Biochemist: The target is the KH-like domain of the GTPase Der from Parvibaculum lavamentivorans.

Target sequence: ARVPTARLNRWMQEAVSRHQPPAAHGRPVNLKYISQVKSRPPTFAVFSSRADDVPTSYRRYLVNGLRETFDLPGVPIRLFMRKTH

Starting minibinder sequence: MDYEKEMEKVYKIKDPNEIVDKTIDLVNPFLLNENRKEKDKKILLKYIEIFLKSDKGFSDDHKEPFRVMYSDLEEL

Backbone model:
């Protein structure tokens, strides 16, 4: 099933608040938007102007949160960081 | 929020990076608003469609978030 985009974005605001992405080059990294772009497998796009600066460990944090919050245990989850420019 | 006025301001911006950023800044609170109005959804869809069809210097990277937001808004 597809997670509604409003729930995803509310979740991501809370996830970032609890654990901020590490700053890169002395500036904060802002995650602007998330959407589930595919249902099988569950595939999520996270948009940021600094997408390349999001480390693998932070991407794993997001995947773990998605799995736990939206009851996706035992399925592969794909998460892609996308540039907004 | 007056989405027509806000999107008119975004439309006048020259920098395509800023257009994308400001559009996301307007779509996100609209998605989270439990009392969102159909007329406002139509306004956002109209402007996103204009940006997708316009020649305002948008690269493929600029257009991807517009396409994703358009699809998400349509499903509301």
């Amino acid at each position: 099933a597809r997670v509604p985009t409003a729930r995803l974005n509310r979740w991501m605001q809370e996830a970032v608040s609890r654990h901020q992405p590490p700053a890169a080059h002395g500036r904060p990294v802002n995650l602007k938007y998330i959407s589930q772009v595919k249902s099988r497998p569950p595939t999520f796009a996270v948009f940021s102007s600094r997408a390349d600066d999001v480390p693998t460990s932070y991407r794993r944090y997001l995947v773990n949160g998605l799995r736990e919050t939206f009851d996706l245990p035992g399925v592969p989850i794909r998460l892609f960081m996308r540039k907004t420019h | 929020m007056d989405y027509e006025k806000e999107m008119e301001k975004v439309y006048k911006i020259k920098d395509p990076n800023e257009i994308v950023d400001k559009t996301i800044d307007l779509v996100n609170p609209f998605l989270l608003n439990e009392n969102r109005k159909e007329k406002d959804k139509k306004i956002l869809l109209k402007y996103i469609e204009i940006f997708l069809k316009s020649d305002k210097g948008f690269s493929d990277d600029h257009k991807e978030p517009f396409r994703v937001m358009y699809s998400d808004l349509e499903e509301l």

Structural biologist: All the structures and binding effects we discuss are computed predictions, not measurements.

Biochemist: The first step is L32H/D61S/H62T. Binder L32 rests against target A6, N9 and R10, with a backbone hydrogen bond to R10. Binder H62 lies on target H85, and D61 grazes target K83 through H85. Does this version bind better than the start?

Structural biologist: No, predicted binding declines sharply, so the starting sequence remains the working design. H32 keeps target A6 and R10 but loses N9 and the hydrogen bond. S61 and T62 only brush the target's tail, and binder D21 stops packing against target K32. Looser packing may be responsible, though no single replacement can be blamed.

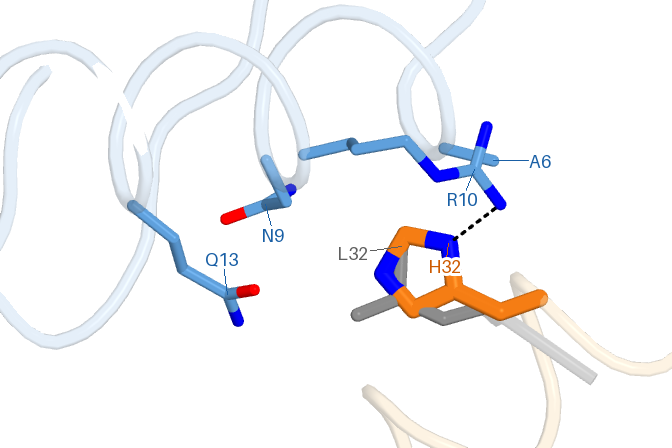
L32H beside target A6, N9, R10 and Q13, with the old side chain gray, the new one orange and target residues blue. Throughout, dashed lines are the polar contacts of just the one model drawn; only those that persist from model to model count as bonds in the text.

Biochemist: Binder E75 forms a salt bridge with target R2. Would E75M hurt binding?

Structural biologist: No, the prediction shows no real effect, and E75 stays. Methionine lies against R2 instead, which suggests that packing can stand in for this charge pair.

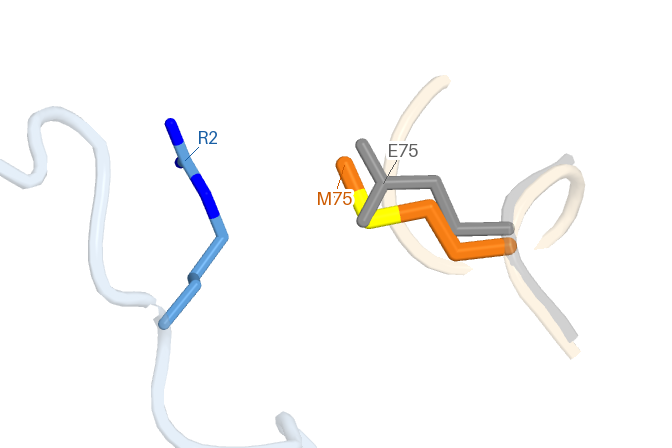
E75M next to target R2.

Biochemist: Binder N28 hydrogen-bonds to the backbone of target K32. Does N28Q push affinity up or down?

Structural biologist: Up, according to the prediction, and N28Q enters the working design. Q28 hydrogen-bonds to target N9 and packs against N9 and Y33. Glutamine carries the same amide one carbon farther out, so a longer polar side chain may span this gap more comfortably.

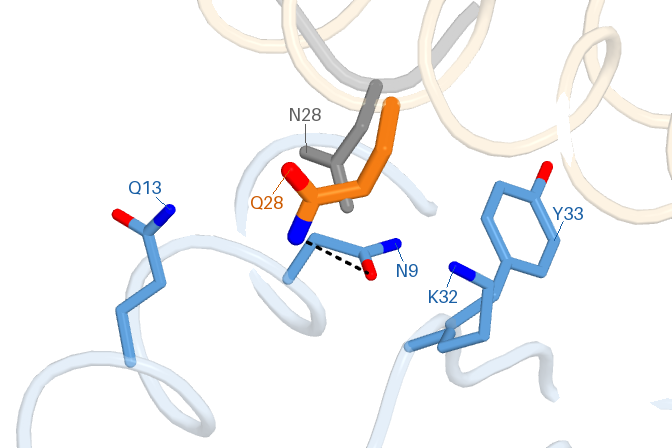
N28Q among target N9, Q13, K32 and Y33.

Biochemist: Binder D72 makes a salt bridge with target R2, hydrogen-bonds to T5, Y33 and S35, and sits against T5. Does D72L improve on the working design?

Structural biologist: No, computed binding is far worse, and we keep D72. The variant has no reliable placement on the target. Leucine offers neither a charge nor side-chain hydrogen bonds, so it probably leaves this cluster of polar groups without a partner.

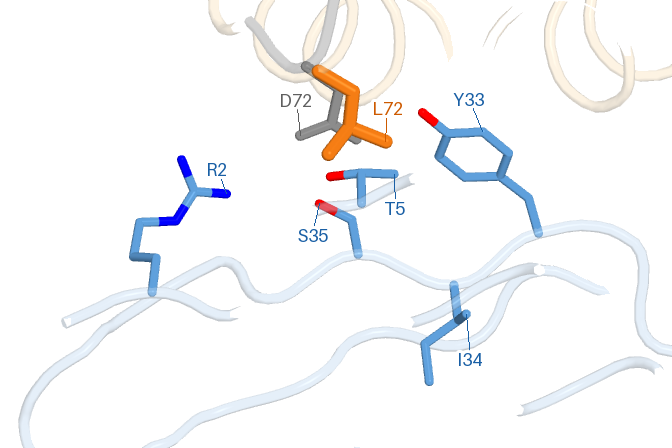
D72L laid onto the earlier design's pose, near target R2, T5, Y33 and S35.

Biochemist: Binder P65 rests on target F47. Would P65L weaken the binder's hold?

Structural biologist: No, it is expected to make little difference, and the working design keeps proline. Leucine also lies on F47. Binder Q28 gains a hydrogen bond to target Q13, and binder H62 one to the backbone of target T84, while binder E64 stops packing against target R82. These shifts may roughly cancel.

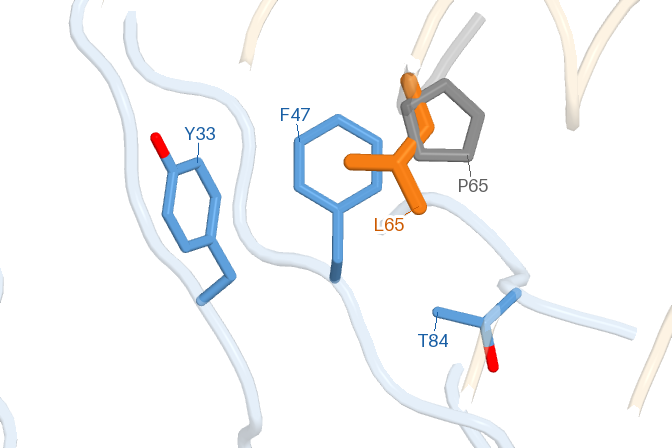
P65L with target Y33, F47 and T84.

Biochemist: In the working design, binder H62 only skims target T84 and H85. Which way does H62Q move affinity?

Structural biologist: Neither way, it seems from the prediction, so it is not adopted here. Q62 finds no lasting contact, and the histidine probably had little to lose.

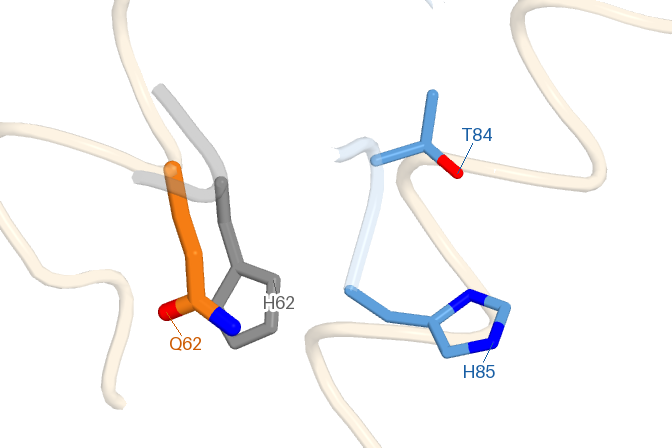
H62Q near target T84 and H85.

Biochemist: In N35D/P65F/M69L, binder loop residue N35 has no steady partner, while P65 touches target F47 and M69 touches target Y33. Is binding improved?

Structural biologist: No, modelled binding declines, and the set is dropped. F65 covers both Y33 and F47, but L69 hardly reaches Y33, and D35 has no steady partner either. Binder D21 gains a salt bridge to target K32, while binder V20 and I24 lose their packing on target T84, among other shifts. The bulky ring and shorter leucine may reseat the binder, but their effects cannot be separated.

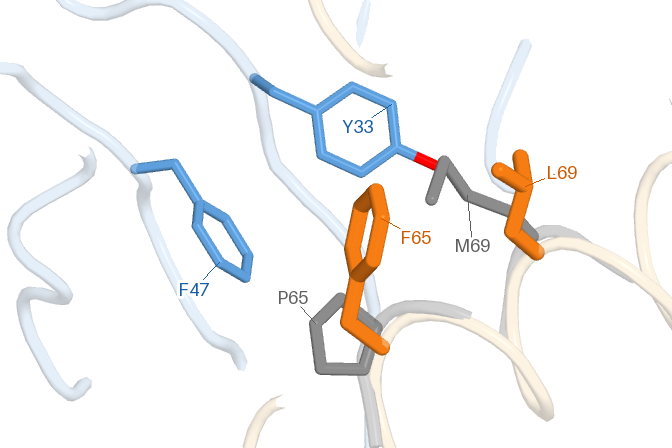
P65F/M69L by target Y33 and F47, with the old binder laid onto the new pose.

Biochemist: Binder D21 touches target K32 and hydrogen-bonds to T84 and H85. Binder Q28 meets target N9 and Y33, and binder V68 lies on target F47. Would D21Q/Q28Y/V68W hurt?

Structural biologist: Yes, it is predicted to hurt badly, and none is kept. No dependable bound arrangement emerges, so there are no new contacts to interpret. Crowding by two large aromatics is plausible, as is the loss of polar contacts.

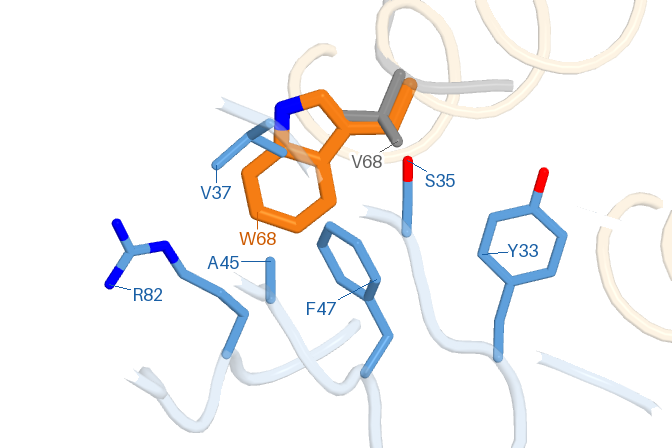
V68W overlaid on the earlier design's pose, among target Y33, V37, F47 and R82.

Biochemist: Binder N17 leans on target H85, binder L32 on target A6, N9 and R10, and binder D61 has no stable contact. Does N17G/L32Y/D61N raise or lower affinity?

Structural biologist: It lowers predicted affinity, so the working design stands. Y32 keeps target N9 and R10 and hydrogen-bonds to Q13, but loses A6. G17 and N61 only graze the target's tail. Lost packing could explain it, as could glycine's tendency to loosen a helix.

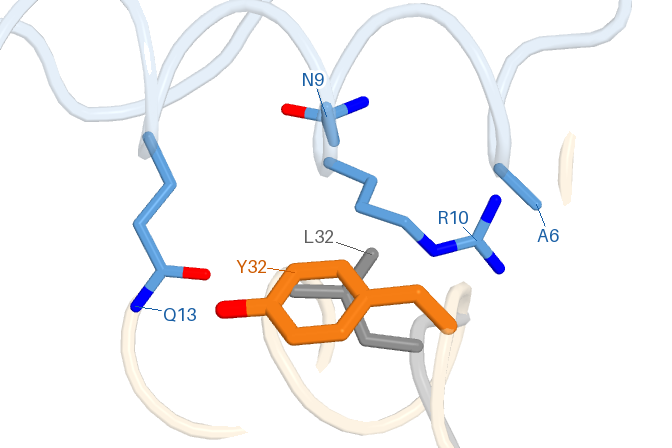
L32Y beside target A6, N9, R10 and Q13.

Biochemist: Binder Q28 hydrogen-bonds to target N9 and packs against N9 and Y33. Does Q28R bind better?

Structural biologist: No, computed binding is on a par, and Q28 stays. R28 hydrogen-bonds to the backbone of target K32, as asparagine did, and binder D21 loses its bond to target T84. The N9 bond thus looks dispensable. Length may be what glutamine and arginine share, but the contacts don't explain why both fare better than asparagine.

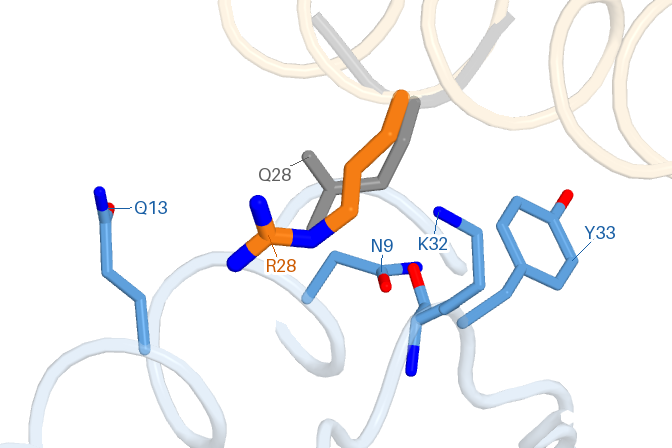
Q28R among target N9, Q13, K32 and Y33.

Biochemist: Binder D25 forms a salt bridge with target K32, H62 skims the target's tail, and D72 engages target R2, T5, Y33 and S35. Would D25Q/H62Q/D72N harm binding?

Structural biologist: Yes, the predicted harm is large, and the set is discarded. N72 keeps the hydrogen bonds but not the salt bridge, while Q25 and Q62 make no steady contact. Binder E75 also loses its bridge to target R2, although binder D21 gains one to target K32. Since H62Q alone is neutral, removing the two negative charges is the likelier cause, with each one's share unknown.

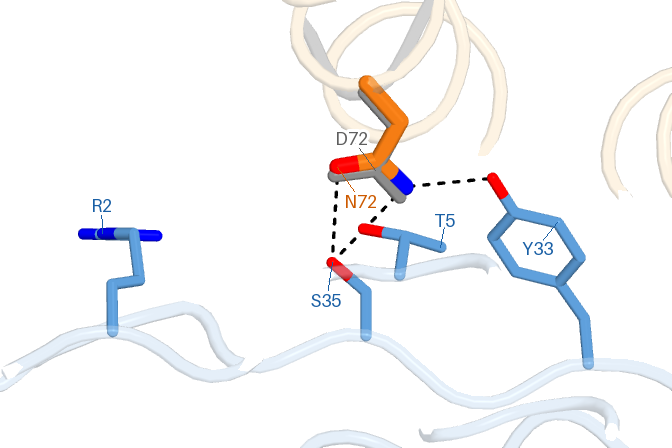
D72N with target R2, T5, Y33 and S35.

Biochemist: Binder E64 packs and forms a salt bridge with target R82, while binder P65 and M69 lie on target F47 and Y33, respectively. Does E64L/P65R/M69R send affinity up or down?

Structural biologist: Far down in the prediction, so we leave it behind. The binder cannot be placed with confidence. These replacements remove an acid facing an arginine and put positive charges on an aromatic patch flanked by basic residues, which probably makes a poor match.

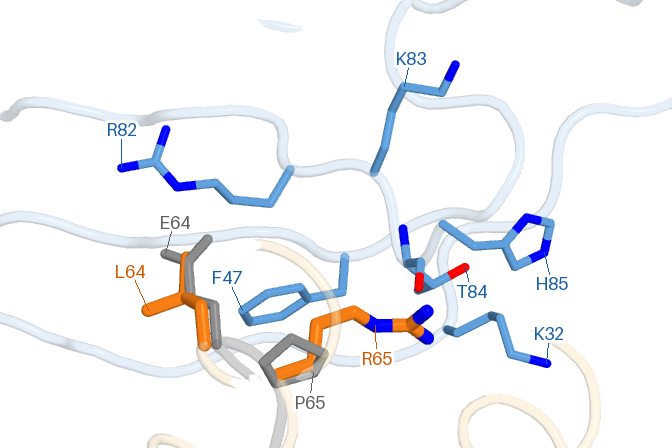
E64L/P65R laid onto the earlier design's pose, near target K32, F47, R82 and K83.

Biochemist: Binder V20 sits against target T84. Is V20A an improvement on the working design?

Structural biologist: No, expected binding is about equal, and valine remains. The smaller alanine scarcely reaches T84, suggesting that this contact contributes little.

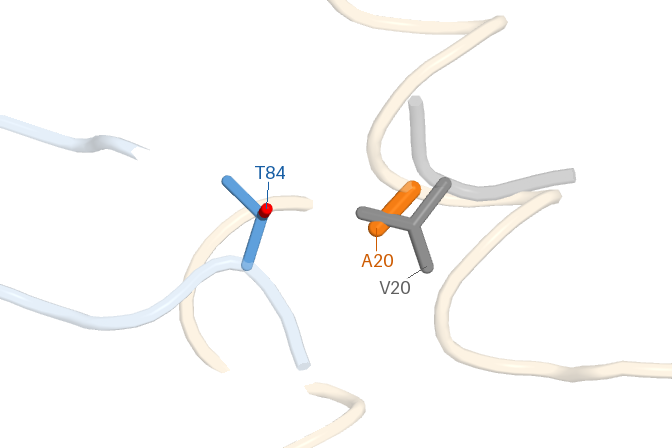
V20A next to target T84.

Biochemist: Binder D21 contacts target K32, T84 and H85, binder V27 grazes target Y33, and binder D72 holds its polar cluster. Would D21S/V27Y/D72Q weaken binding?

Structural biologist: Yes, severely, by the prediction, and nothing carries forward. There is no trustworthy pose to inspect. Disturbing the D72 network is a reasonable suspect, but the other two replacements could also contribute.

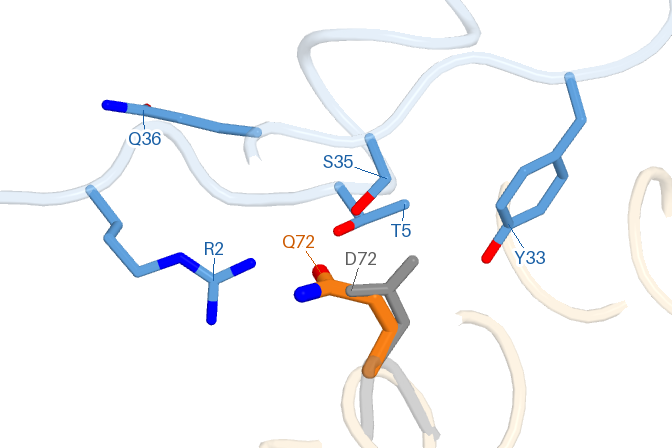
D72Q overlaid on the earlier design's pose, with target R2, T5, Y33, S35 and Q36.

Biochemist: Binder E64 pairs with target R82, M69 rests on target Y33, and D72 links target R2, T5, Y33 and S35. Where does E64P/M69V/D72T take affinity?

Structural biologist: Steeply down, as modelled, and the working design is unchanged. The bound position is uncertain. Two acids disappear, and proline, valine and threonine are all less suited to a helix than the residues they replace, so both contacts and helix shape may suffer.

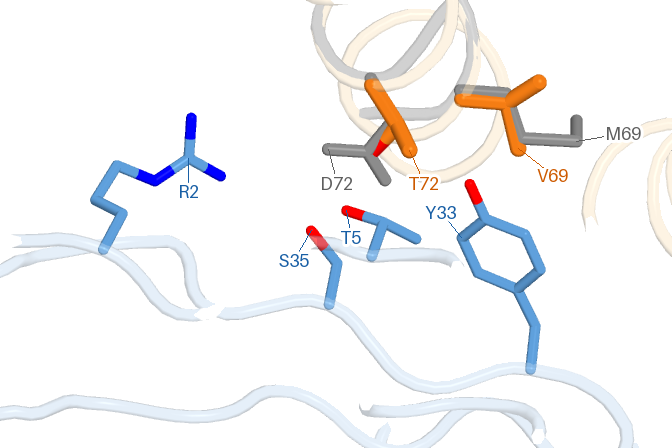
M69V/D72T laid onto the earlier design's pose, by target R2, T5, Y33 and S35.

Biochemist: What about D72T alone, at the binder aspartate that bridges to target R2 and hydrogen-bonds to T5, Y33 and S35? Does binding improve?

Structural biologist: No, predicted binding falls a long way, so D72 stays. This replacement is enough to leave the binder without a convincing pose. Threonine can hydrogen-bond, but one neutral hydroxyl presumably cannot serve all the partners of a charged carboxylate.

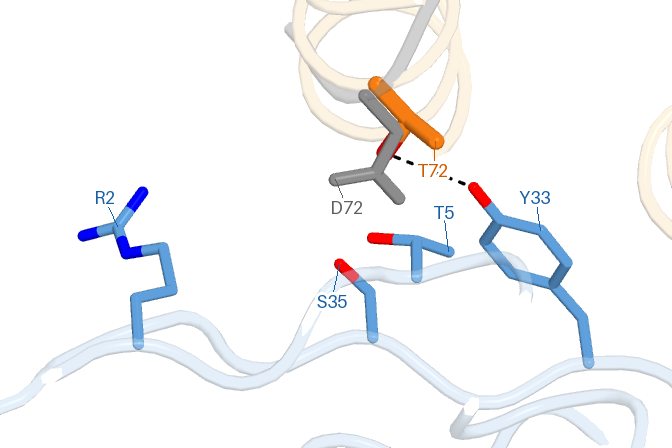
D72T with target R2, T5, Y33 and S35.

Biochemist: Binder loop residue S59 has no steady contact, H62 skims target T84 and H85, and P65 rests on target F47. Would S59K/H62Q/P65L hurt?

Structural biologist: No, it is actually predicted to help, and all three join the working design. K59 packs against target H85 and Q62 against target T84, each hydrogen-bonding to its partner's backbone. L65 spans target Y33 and F47. Binder Q28 and D61 gain bonds to the backbones of target K32 and K83, respectively, though a few contacts go, including binder D21's bond to T84. H62Q and P65L are each neutral alone, so the gain may come from S59K or from the combination, perhaps through a better grip on the target's tail.

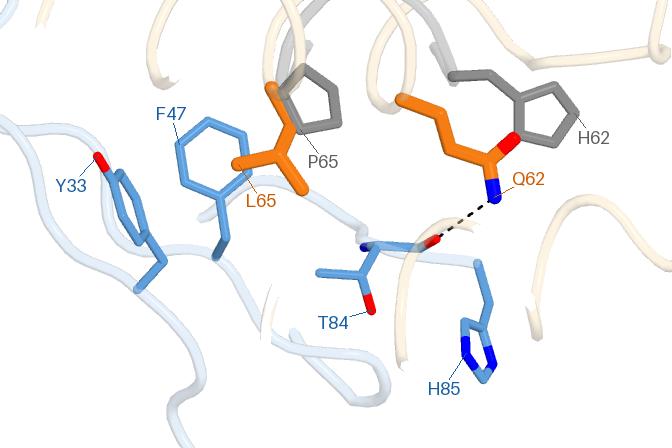
H62Q/P65L beside target Y33, F47, T84 and H85.

Biochemist: In this working design, binder D72 still contacts target R2, T5, Y33 and S35. Does D72Q move affinity up or down?

Structural biologist: Down by a wide margin in the prediction, so aspartate is retained. The variant settles into no clear pose. Glutamine is longer and uncharged, and like leucine and threonine it probably cannot reproduce what a short carboxylate does here.

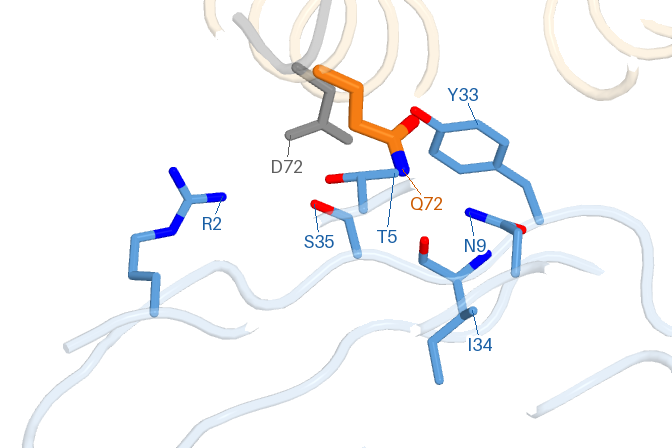
D72Q laid onto the earlier design's pose, near target R2, T5, N9, Y33 and S35.

Biochemist: Which design comes out best overall?

Structural biologist: The one carrying N28Q/S59K/H62Q/P65L. It is predicted to bind far better than the start, with a confidently modelled interface.

Final sequence: MDYEKEMEKVYKIKDPNEIVDKTIDLVQPFLLNENRKEKDKKILLKYIEIFLKSDKGFKDDQKELFRVMYSDLEEL

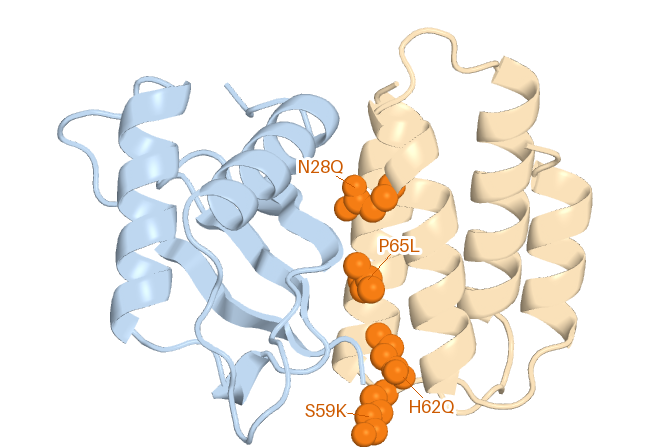
The final complex, with the target pale blue, the binder pale orange and side chains that differ from the start as orange spheres.

Biochemist: So what does this target want from a binder?

Structural biologist: Above all, the predictions favor aspartate at binder position 72, facing target R2, T5, Y33 and S35. The best design also keeps binder D25 and E64 opposite target K32 and R82, although those acids are only ever replaced alongside other residues. Binder positions 75 and 20 are more forgiving, accepting methionine and alanine, respectively.

Over target Y33 and F47, the favored design has medium-sized hydrophobic side chains, binder L31, L65 and M69, and its L32 rests on the target helix at N9 and R10. Binder position 28 does better with a long polar side chain, glutamine or arginine, than with asparagine. Binder K59 and Q62, which reach the backbone of the target's tail, are favored as a set with L65.

The predictions argue most clearly against giving up D72. More tentatively, because the evidence comes from combined replacements, they argue against aromatic rings at binder position 32, and against crowding the Y33 and F47 patch with bulky rings or positive charges.